Side-chain replacements in a minibinder against a Tissierellia ATP-binding protein

The surface covered by the binder ran from a loop and strand bearing several charged side chains to a largely hydrophobic helix. It belonged to an ATP-binding protein from Tissierellia, possibly a single domain of that protein, and an 89-residue helical minibinder met it mainly through its second and third helices. All structures and binding outcomes described here were predicted by computer rather than measured.

Target sequence: MLNFIVGPSGSGKTKWLIDEANKDKKSGNGNIVFIDCDDSHIFSLDHDVRLVNAKDYGITSLDKLFGFIFGIVSMDYDVEKIYIDGIYSVIEINCDMLCKFKDDVDAYCKKHNLKVFMGIDIPREKLCKHAIESSIELKVE

Starting binder sequence: GLDEEIREAYERALELLEIGEERGIPNAKRYAQILEDSLFFVKAAEYYERAMGSEEAREFVIEFKRGEVKRLERIAEGLEREIEELEKQ

Predicted structure:
Amino acid sequence: MLNFIVGPSGSGKTKWLIDEANKDKKSGNGNIVFIDCDDSHIFSLDHDVRLVNAKDYGITSLDKLFGFIFGIVSMDYDVEKIYIDGIYSVIEINCDMLCKFKDDVDAYCKKHNLKVFMGIDIPREKLCKHAIESSIELKVE
Amino acid sequence: GLDEEIREAYERALELLEIGEERGIPNAKRYAQILEDSLFFVKAAEYYERAMGSEEAREFVIEFKRGEVKRLERIAEGLEREIEELEKQ
């Protein structure tokens, strides 16, 4: 399933995603992919986490992002989790686009036993009902 | 073409990684994984193109490969900086 990590700027979305990816890798679970848009954090990830920076790769739409996820899983059937941080810095995203993207990714995740965690900058209350149910809200002071 | 540019950038970064490993730079394992993953992600993008078969998918793969050259060049620059910082000590 696709899960959204929501919260205002400075709420710790990036830290949450990095910490979860590192926890999963240390437990010996399947392969982990991290899609990042900012190279300043590459040394915070466990060296066994597959890292790609989307900023330079022309991933300028959610359809392209879905296609890339499709390619990743097709190349490595042991990928169990994908973490996505900061994609809103390279893709202009609104609520309708997110809800459609979630429907598409959820259908794919079900077929392939895949979990996806994506940081977003849209407030939780503006999301559609099924996206709210799959969201993790972070707080900051 | 782009595949040759990727190969050249990859080989340059790999050469610097080998030097950095010999010198004991602190982030050698991270750089090694990034380089190994470069081949994986390029193939992932190519698989997407073959599965979709559209001109849009072809344009995506071209832009992806251009980005990969830039990423490999930045990785090489990072390795150069780490080697230089170590040698200053």
């Amino acid at each position: 399933m696709l899960n959204f990590i929501v919260g205002p700027s400075g709420s710790g979305k990036t830290k949450w995603l990095i910490d979860e990816a590192n926890k999963d890798k240390k437990s010996g679970n399947g392969n982990i992919v991290f899609i990042d848009c900012d190279d300043s954090h590459i040394f915070s990830l466990d060296h066994d986490v597959r890292l790609v920076n989307a900023k330079d790769y022309g991933i300028t739409s959610l359809d392209k992002l879905f296609g890339f996820i499709f390619g990743i899983v097709s190349m490595d059937y042991d990928v169990e989790k994908i973490y996505i941080d900061g994609i809103y810095s390279v893709i202009e995203i609104n609520c309708d686009m997110l809800c459609k993207f979630k429907d598409d990714v959820d259908a794919y995740c079900k077929k392939h036993n895949l979990k996806v965690f994506m940081g977003i900058d849209i407030p939780r209350e503006k999301l559609c009902k099924h996206a709210i149910e799959s969201s993790i809200e972070l707080k900051v002071e | 073409g782009l595949d040759e540019e990727i190969r050249e950038a990859y080989e340059r970064a790999l050469e610097l990684l080998e030097i950095g490993e010999e010198r004991g730079i602190p982030n050698a394992k991270r750089y090694a994984q990034i380089l190994e993953d470069s081949l994986f992600f390029v193939k992932a993008a190519e698989y997407y193109e073959r599965a979709m078969g559209s001109e849009e998918a072809r344009e995506f793969v071209i832009e992806f490969k251009r980005g990969e050259v830039k990423r490999l060049e930045r990785i090489a620059e990072g390795l150069e900086r780490e080697i230089e910082e170590l040698e200053k000590q």

Each variant was made from, and compared with, the best design up to that point, termed the baseline. All replacements were in the binder.

The predicted effect of K29L was that binding became neither stronger nor weaker. Lys29, in the second helix, lay against the target's His47, and leucine did the same, suggesting that this contact did not need a positive charge. The baseline was unchanged.

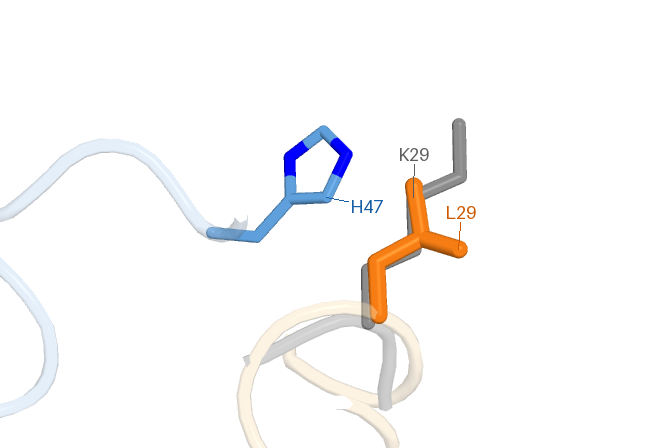
K29L beside the target's His47, with the old side chain in gray, the new one in orange and the target in blue. Only one of the repeated predictions is pictured each time, with dashes for its possible hydrogen bonds; a bond that most other predictions lack is treated as absent in the text.

Once F64V was introduced, the predicted interaction strengthened. Phe64, in the third helix, had touched the target's Tyr57 and Phe68, whereas valine reached only Tyr57. The binder's Phe41 also gained contact with Tyr57, so removing a bulky ring may have let neighboring groups fit better, although a few contacts elsewhere were lost. This variant became the baseline.

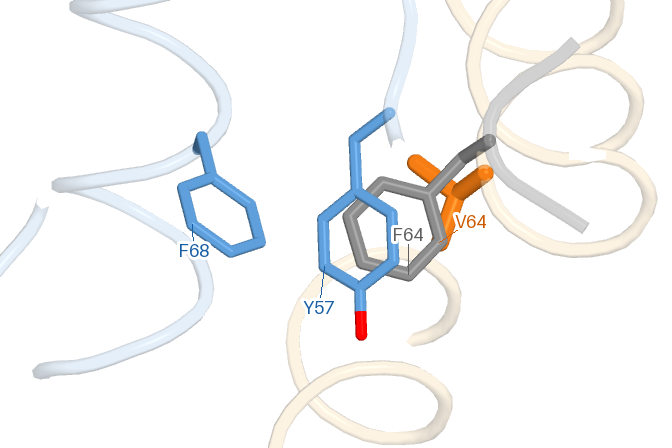
F64V with the target's Tyr57 and Phe68.

For F41L, the computed verdict was that binding worsened sharply. Phe41 had sat centrally in the second helix, against the target's Val33, Arg50, Leu51, Val52, Tyr57, Phe68 and Ile72. With leucine, no reliable bound arrangement emerged. In this baseline the smaller side chain may have left too much of that mostly nonpolar patch unfilled, and it was not adopted.

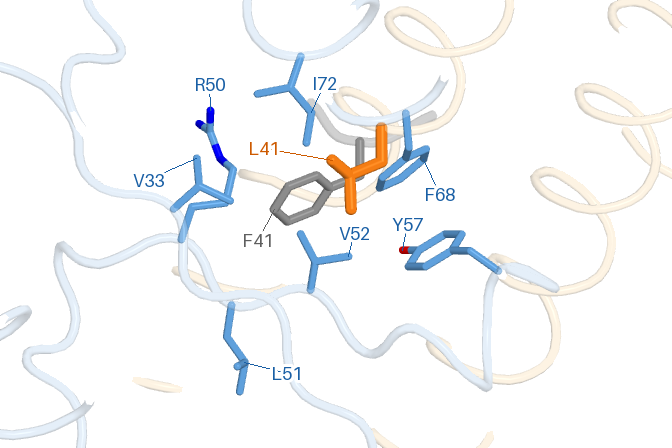
F41L with the target's Val33, Arg50, Leu51, Val52, Tyr57, Phe68 and Ile72.

The next variant combined D37N and A44L, which appeared in the model to impair binding severely. Asp37 had formed a salt bridge with the target's Arg50, and Ala44 had fitted against its Gly71 and Ile72. The variant could not be placed with confidence and was discarded. Loss of the charge or crowding by leucine could each have been responsible.

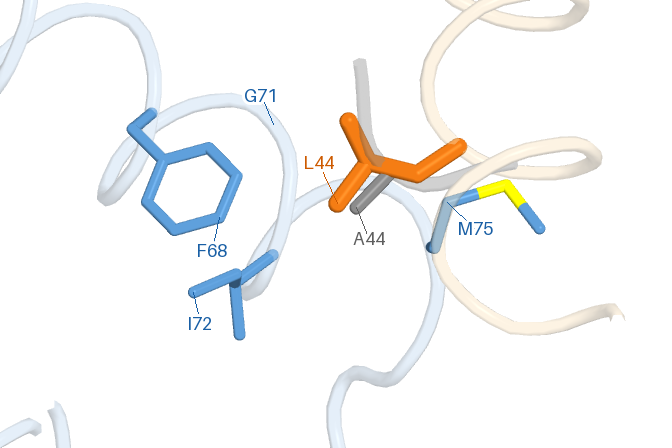
A44L with the target's Phe68, Gly71, Ile72 and Met75.

When the binder took on N27M and F60Y, the predicted result was a large loss of binding. Asn27, in a loop, had touched the target's Phe43, while Phe60 of the third helix had rested on its Ile59, Lys64 and Phe68. An added hydroxyl might suit that site poorly, but the bound position was too uncertain to assign the loss to either replacement. Neither was kept.

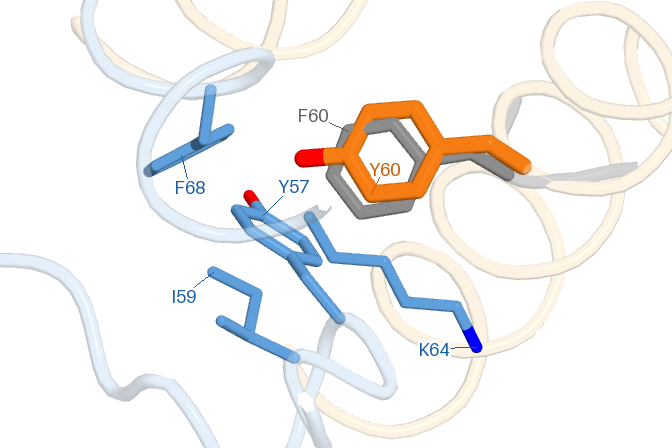
F60Y with the target's Tyr57, Ile59, Lys64 and Phe68.

The modeled outcome of N27H with Y47V was a more stable complex. His27 kept the contact with the target's Phe43, and Val47 kept that with its Met75, while the binder's Arg30 regained a hydrogen bond to the backbone of the target's Ile42. Histidine can pack against an aromatic ring, and valine offers a compact nonpolar surface, but their contributions were not separated. Both entered the baseline.

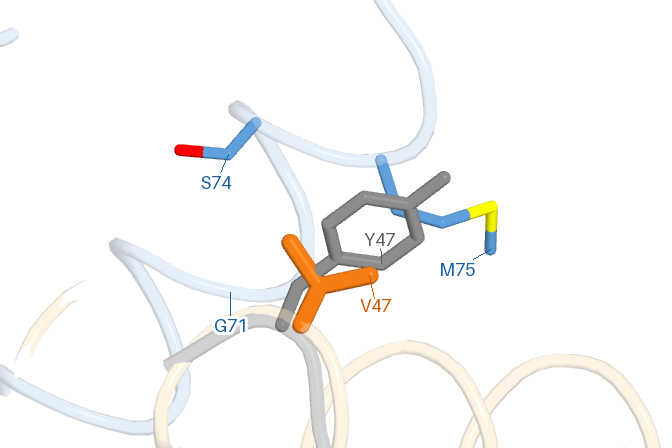
Y47V with the target's Gly71, Ser74 and Met75.

The likely effect of Q33R together with F41L was stronger predicted binding. Gln33 had lain against the target's His47 and Asp48; arginine formed a salt bridge and a backbone hydrogen bond with Asp48, despite approaching the like-charged Arg50. Leu41 covered less of the target than phenylalanine had, retaining Val52, Tyr57 and Phe68. Since F41L alone had fared badly, its effect evidently depended on context, perhaps on the new polar anchor or the intervening replacements at 27 and 47. The pair was carried forward.

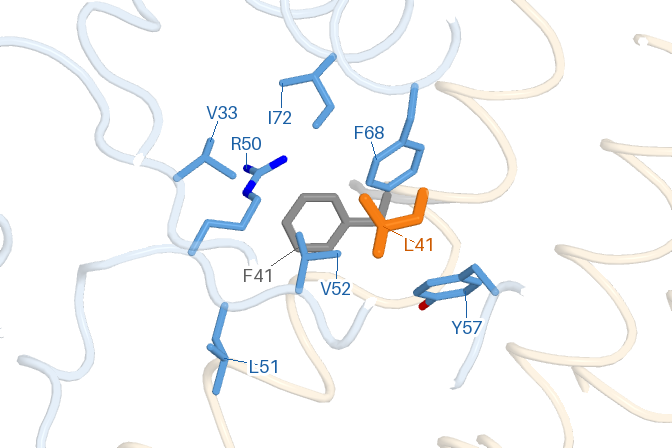
F41L with the target's Val33, Arg50, Leu51, Val52, Tyr57, Phe68 and Ile72.

Once L41I and E63N were introduced, the computed interaction weakened. Ile41 touched the same three target residues as leucine, whereas Asn63 exchanged the glutamate's salt bridge with the target's Lys64 for contact with its Tyr57. The missing charge pair was a plausible cause, although the different branching of isoleucine could not be excluded. The baseline stood.

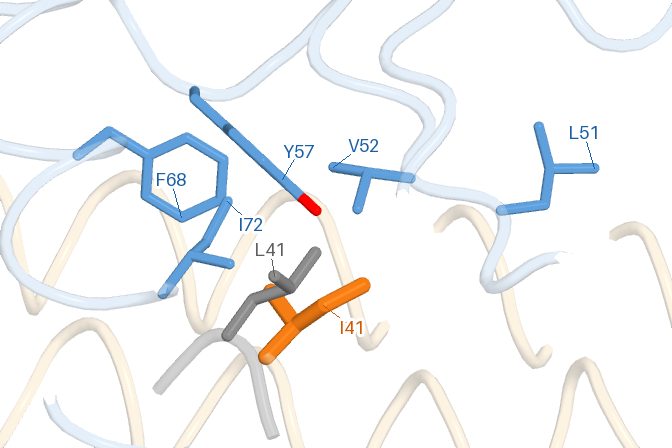
L41I with the target's Leu51, Val52, Tyr57, Phe68 and Ile72.

For K43R, the predicted verdict was that binding held about steady. Both lysine and arginine lay against the target's Met75, presumably through the hydrocarbon portion that they share. Lys43 was retained.

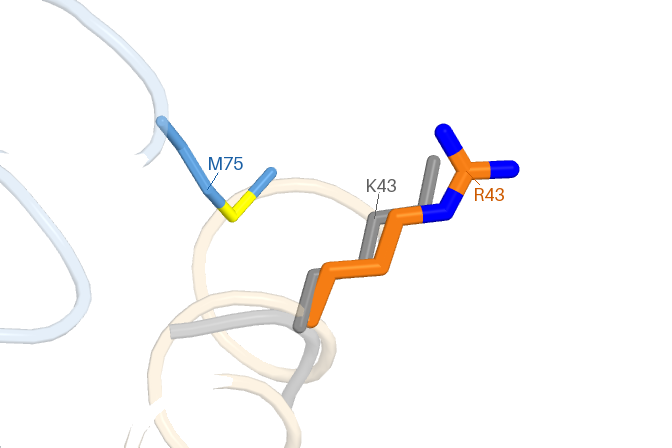
K43R beside the target's Met75.

The pairing of R30Y and F40Q was modeled next, and it appeared to impair binding greatly. Arg30 had lain along the target's Ile42, Phe43 and His47 and hydrogen-bonded to the backbone of its Val49. Phe40 had covered the target's Arg50, Ile72 and Met75. The variant, which altered both a backbone anchor and a hydrophobic contact, gave no dependable complex and was set aside.

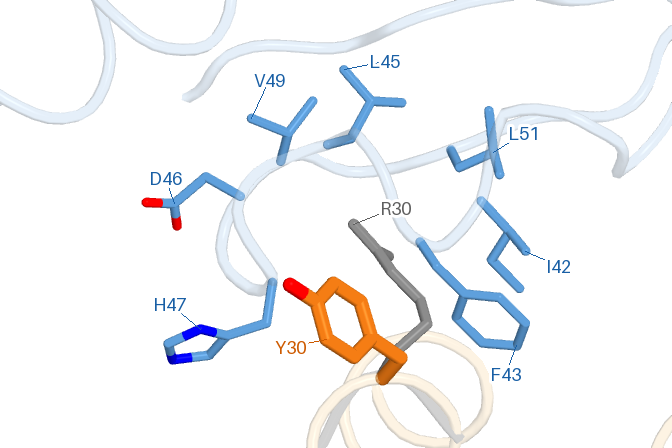
R30Y with the target's Ile42, Phe43, Leu45, Asp46, His47, Val49 and Leu51.

With V47I and F60W in the binder, the expected result was a large loss of binding. Ile47 added the target's Phe70 to the valine's contacts with Gly71 and Met75. Trp60 gained a hydrogen bond to the backbone of the target's Tyr57 and still touched Lys64 and Phe68, but lost Ile59. These contacts did not readily explain so large a decline, though the bigger ring may have fitted poorly. Neither replacement was adopted.

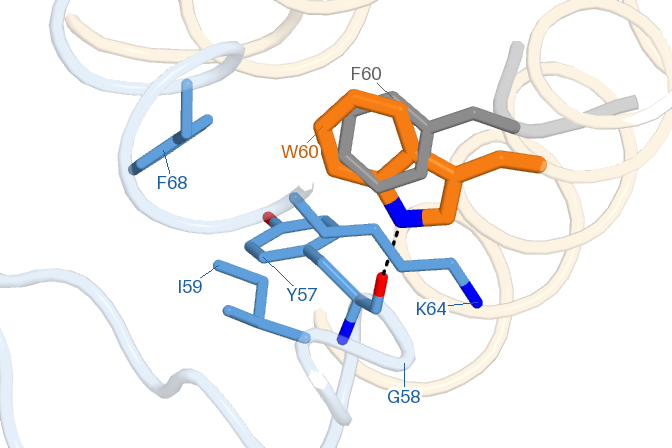
F60W with the target's Tyr57, Gly58, Ile59, Lys64 and Phe68.

The predicted outcome of G78M was stabilization of the complex. Gly78, in the third helix, had made no persistent contact, whereas methionine reached the target's Phe43. The flexible nonpolar side chain probably extended the hydrophobic interface, and replacing glycine may also have steadied the helix. This variant became the baseline.

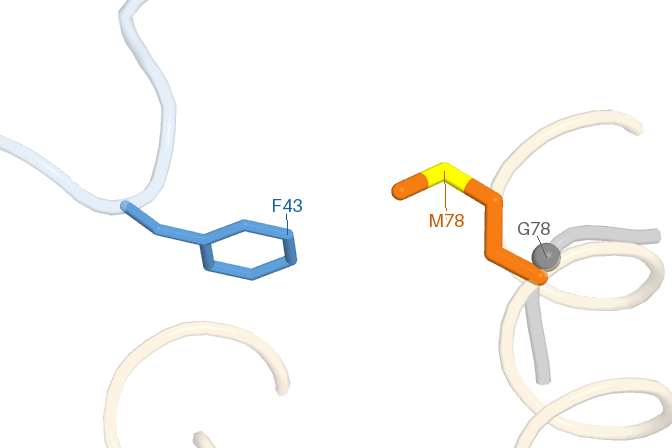
G78M beside the target's Phe43.

The likely effect of F40T was much weaker predicted binding. Phe40 had spanned the target's Arg50, Ile72, Met75 and Asp76, but threonine only grazed Arg50 and Met75. New salt bridges from the binder's Arg71 to the target's Asp39 and Asp56 apparently could not compensate for the lost ring. Phe40 was kept.

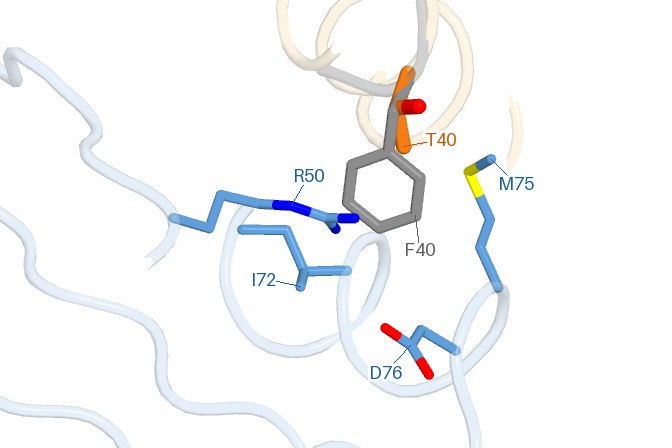
F40T with the target's Arg50, Ile72, Met75 and Asp76.

Once D37T and F40L were introduced, the modeled interaction weakened greatly. Thr37 lost the aspartate's salt bridge to the target's Arg50 and only brushed Arg50, Leu51 and Val52. Leu40 reached Arg50 and Met75 but no longer Ile72 or Asp76. Either deficit could have mattered, and the baseline remained as it was.

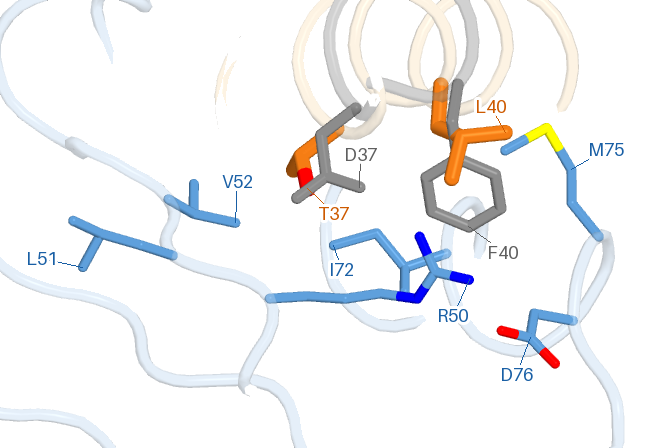
F40L and D37T with the target's Arg50, Leu51, Val52, Ile72, Met75 and Asp76.

For E8R with Y10R, the computed verdict was improved binding. Both positions lay in the first helix and made no lasting target contact before or after, so direct contacts did not explain the gain. The added positive charge might have complemented acidic target residues from a distance, or influenced the binder's own fold. Both replacements were carried forward.

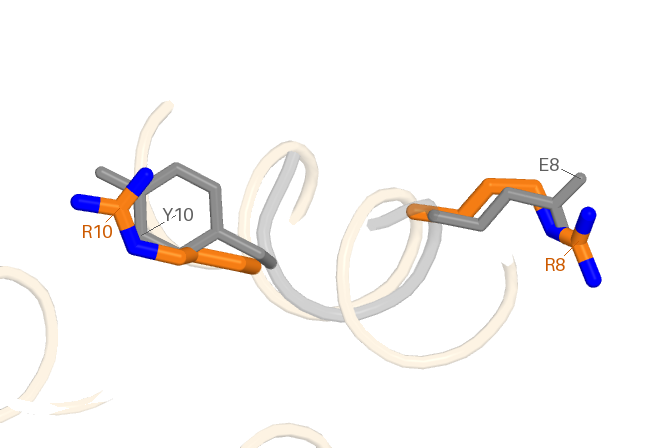
E8R and Y10R, with no target residue close enough to be drawn.

A further variant carried V47K, which appeared in the model to impair binding. Valine had rested on the target's Gly71 and Met75; lysine kept Met75 but traded Gly71 for Ser74, and the binder's Leu41 lost contact with the target's Arg50. A long, charged side chain with no salt-bridge partner probably suited this helix face less well. Val47 was retained.

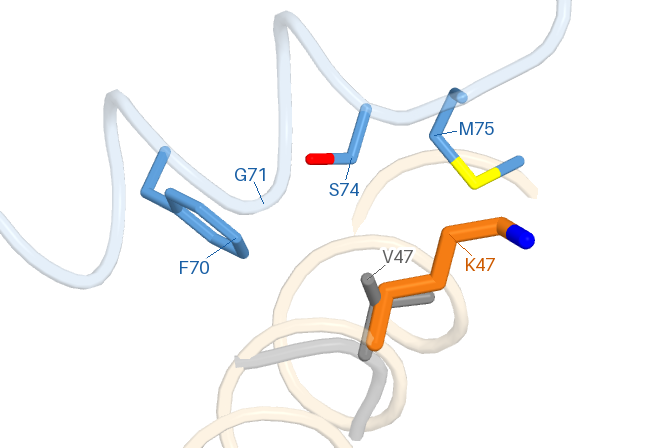
V47K with the target's Phe70, Gly71, Ser74 and Met75.

The best design overall therefore carried E8R, Y10R, N27H, Q33R, F41L, Y47V, F64V and G78M. It was predicted to bind far better than the starting design, with a confidently modeled interface.

Final binder sequence: GLDEEIRRARERALELLEIGEERGIPHAKRYARILEDSLFLVKAAEVYERAMGSEEAREFVIEVKRGEVKRLERIAEMLEREIEELEKQ

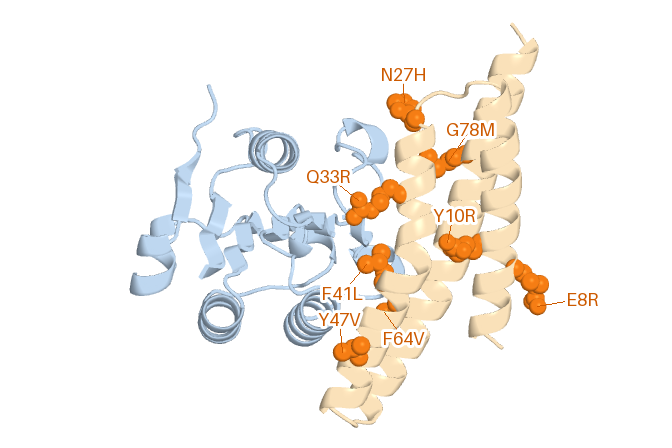
The whole final complex, with the target in pale blue, the binder in pale orange and side chains that differ from the start as orange spheres.

Taken together, the predictions favored a hydrophobic center with well-fitted side chains. The clearest preferences, each tested singly, were phenylalanine at binder position 40 over the target's Arg50, Ile72 and Met75, valine rather than phenylalanine at 64 beside its Tyr57, valine rather than lysine at 47, and methionine at 78 against its Phe43. Position 41 carried a nonpolar side chain against the target's Val52, Tyr57 and Phe68, with leucine favored only in the company of other replacements. Ala44 and Phe60 seemed best left unenlarged, although that evidence came from paired replacements.

Around this center, the favored designs matched the target's polar groups, with Arg30 at the loop backbone, Arg33 at Asp48, Asp37 at Arg50 and Glu63 at Lys64, again on evidence from pairs. Binder positions 29 and 43 tolerated the alternatives tried. The predictions argued against shrinking Phe40, removing paired charges or placing an unpartnered charge at 47, and they gave no support to adding contacts simply for their own sake.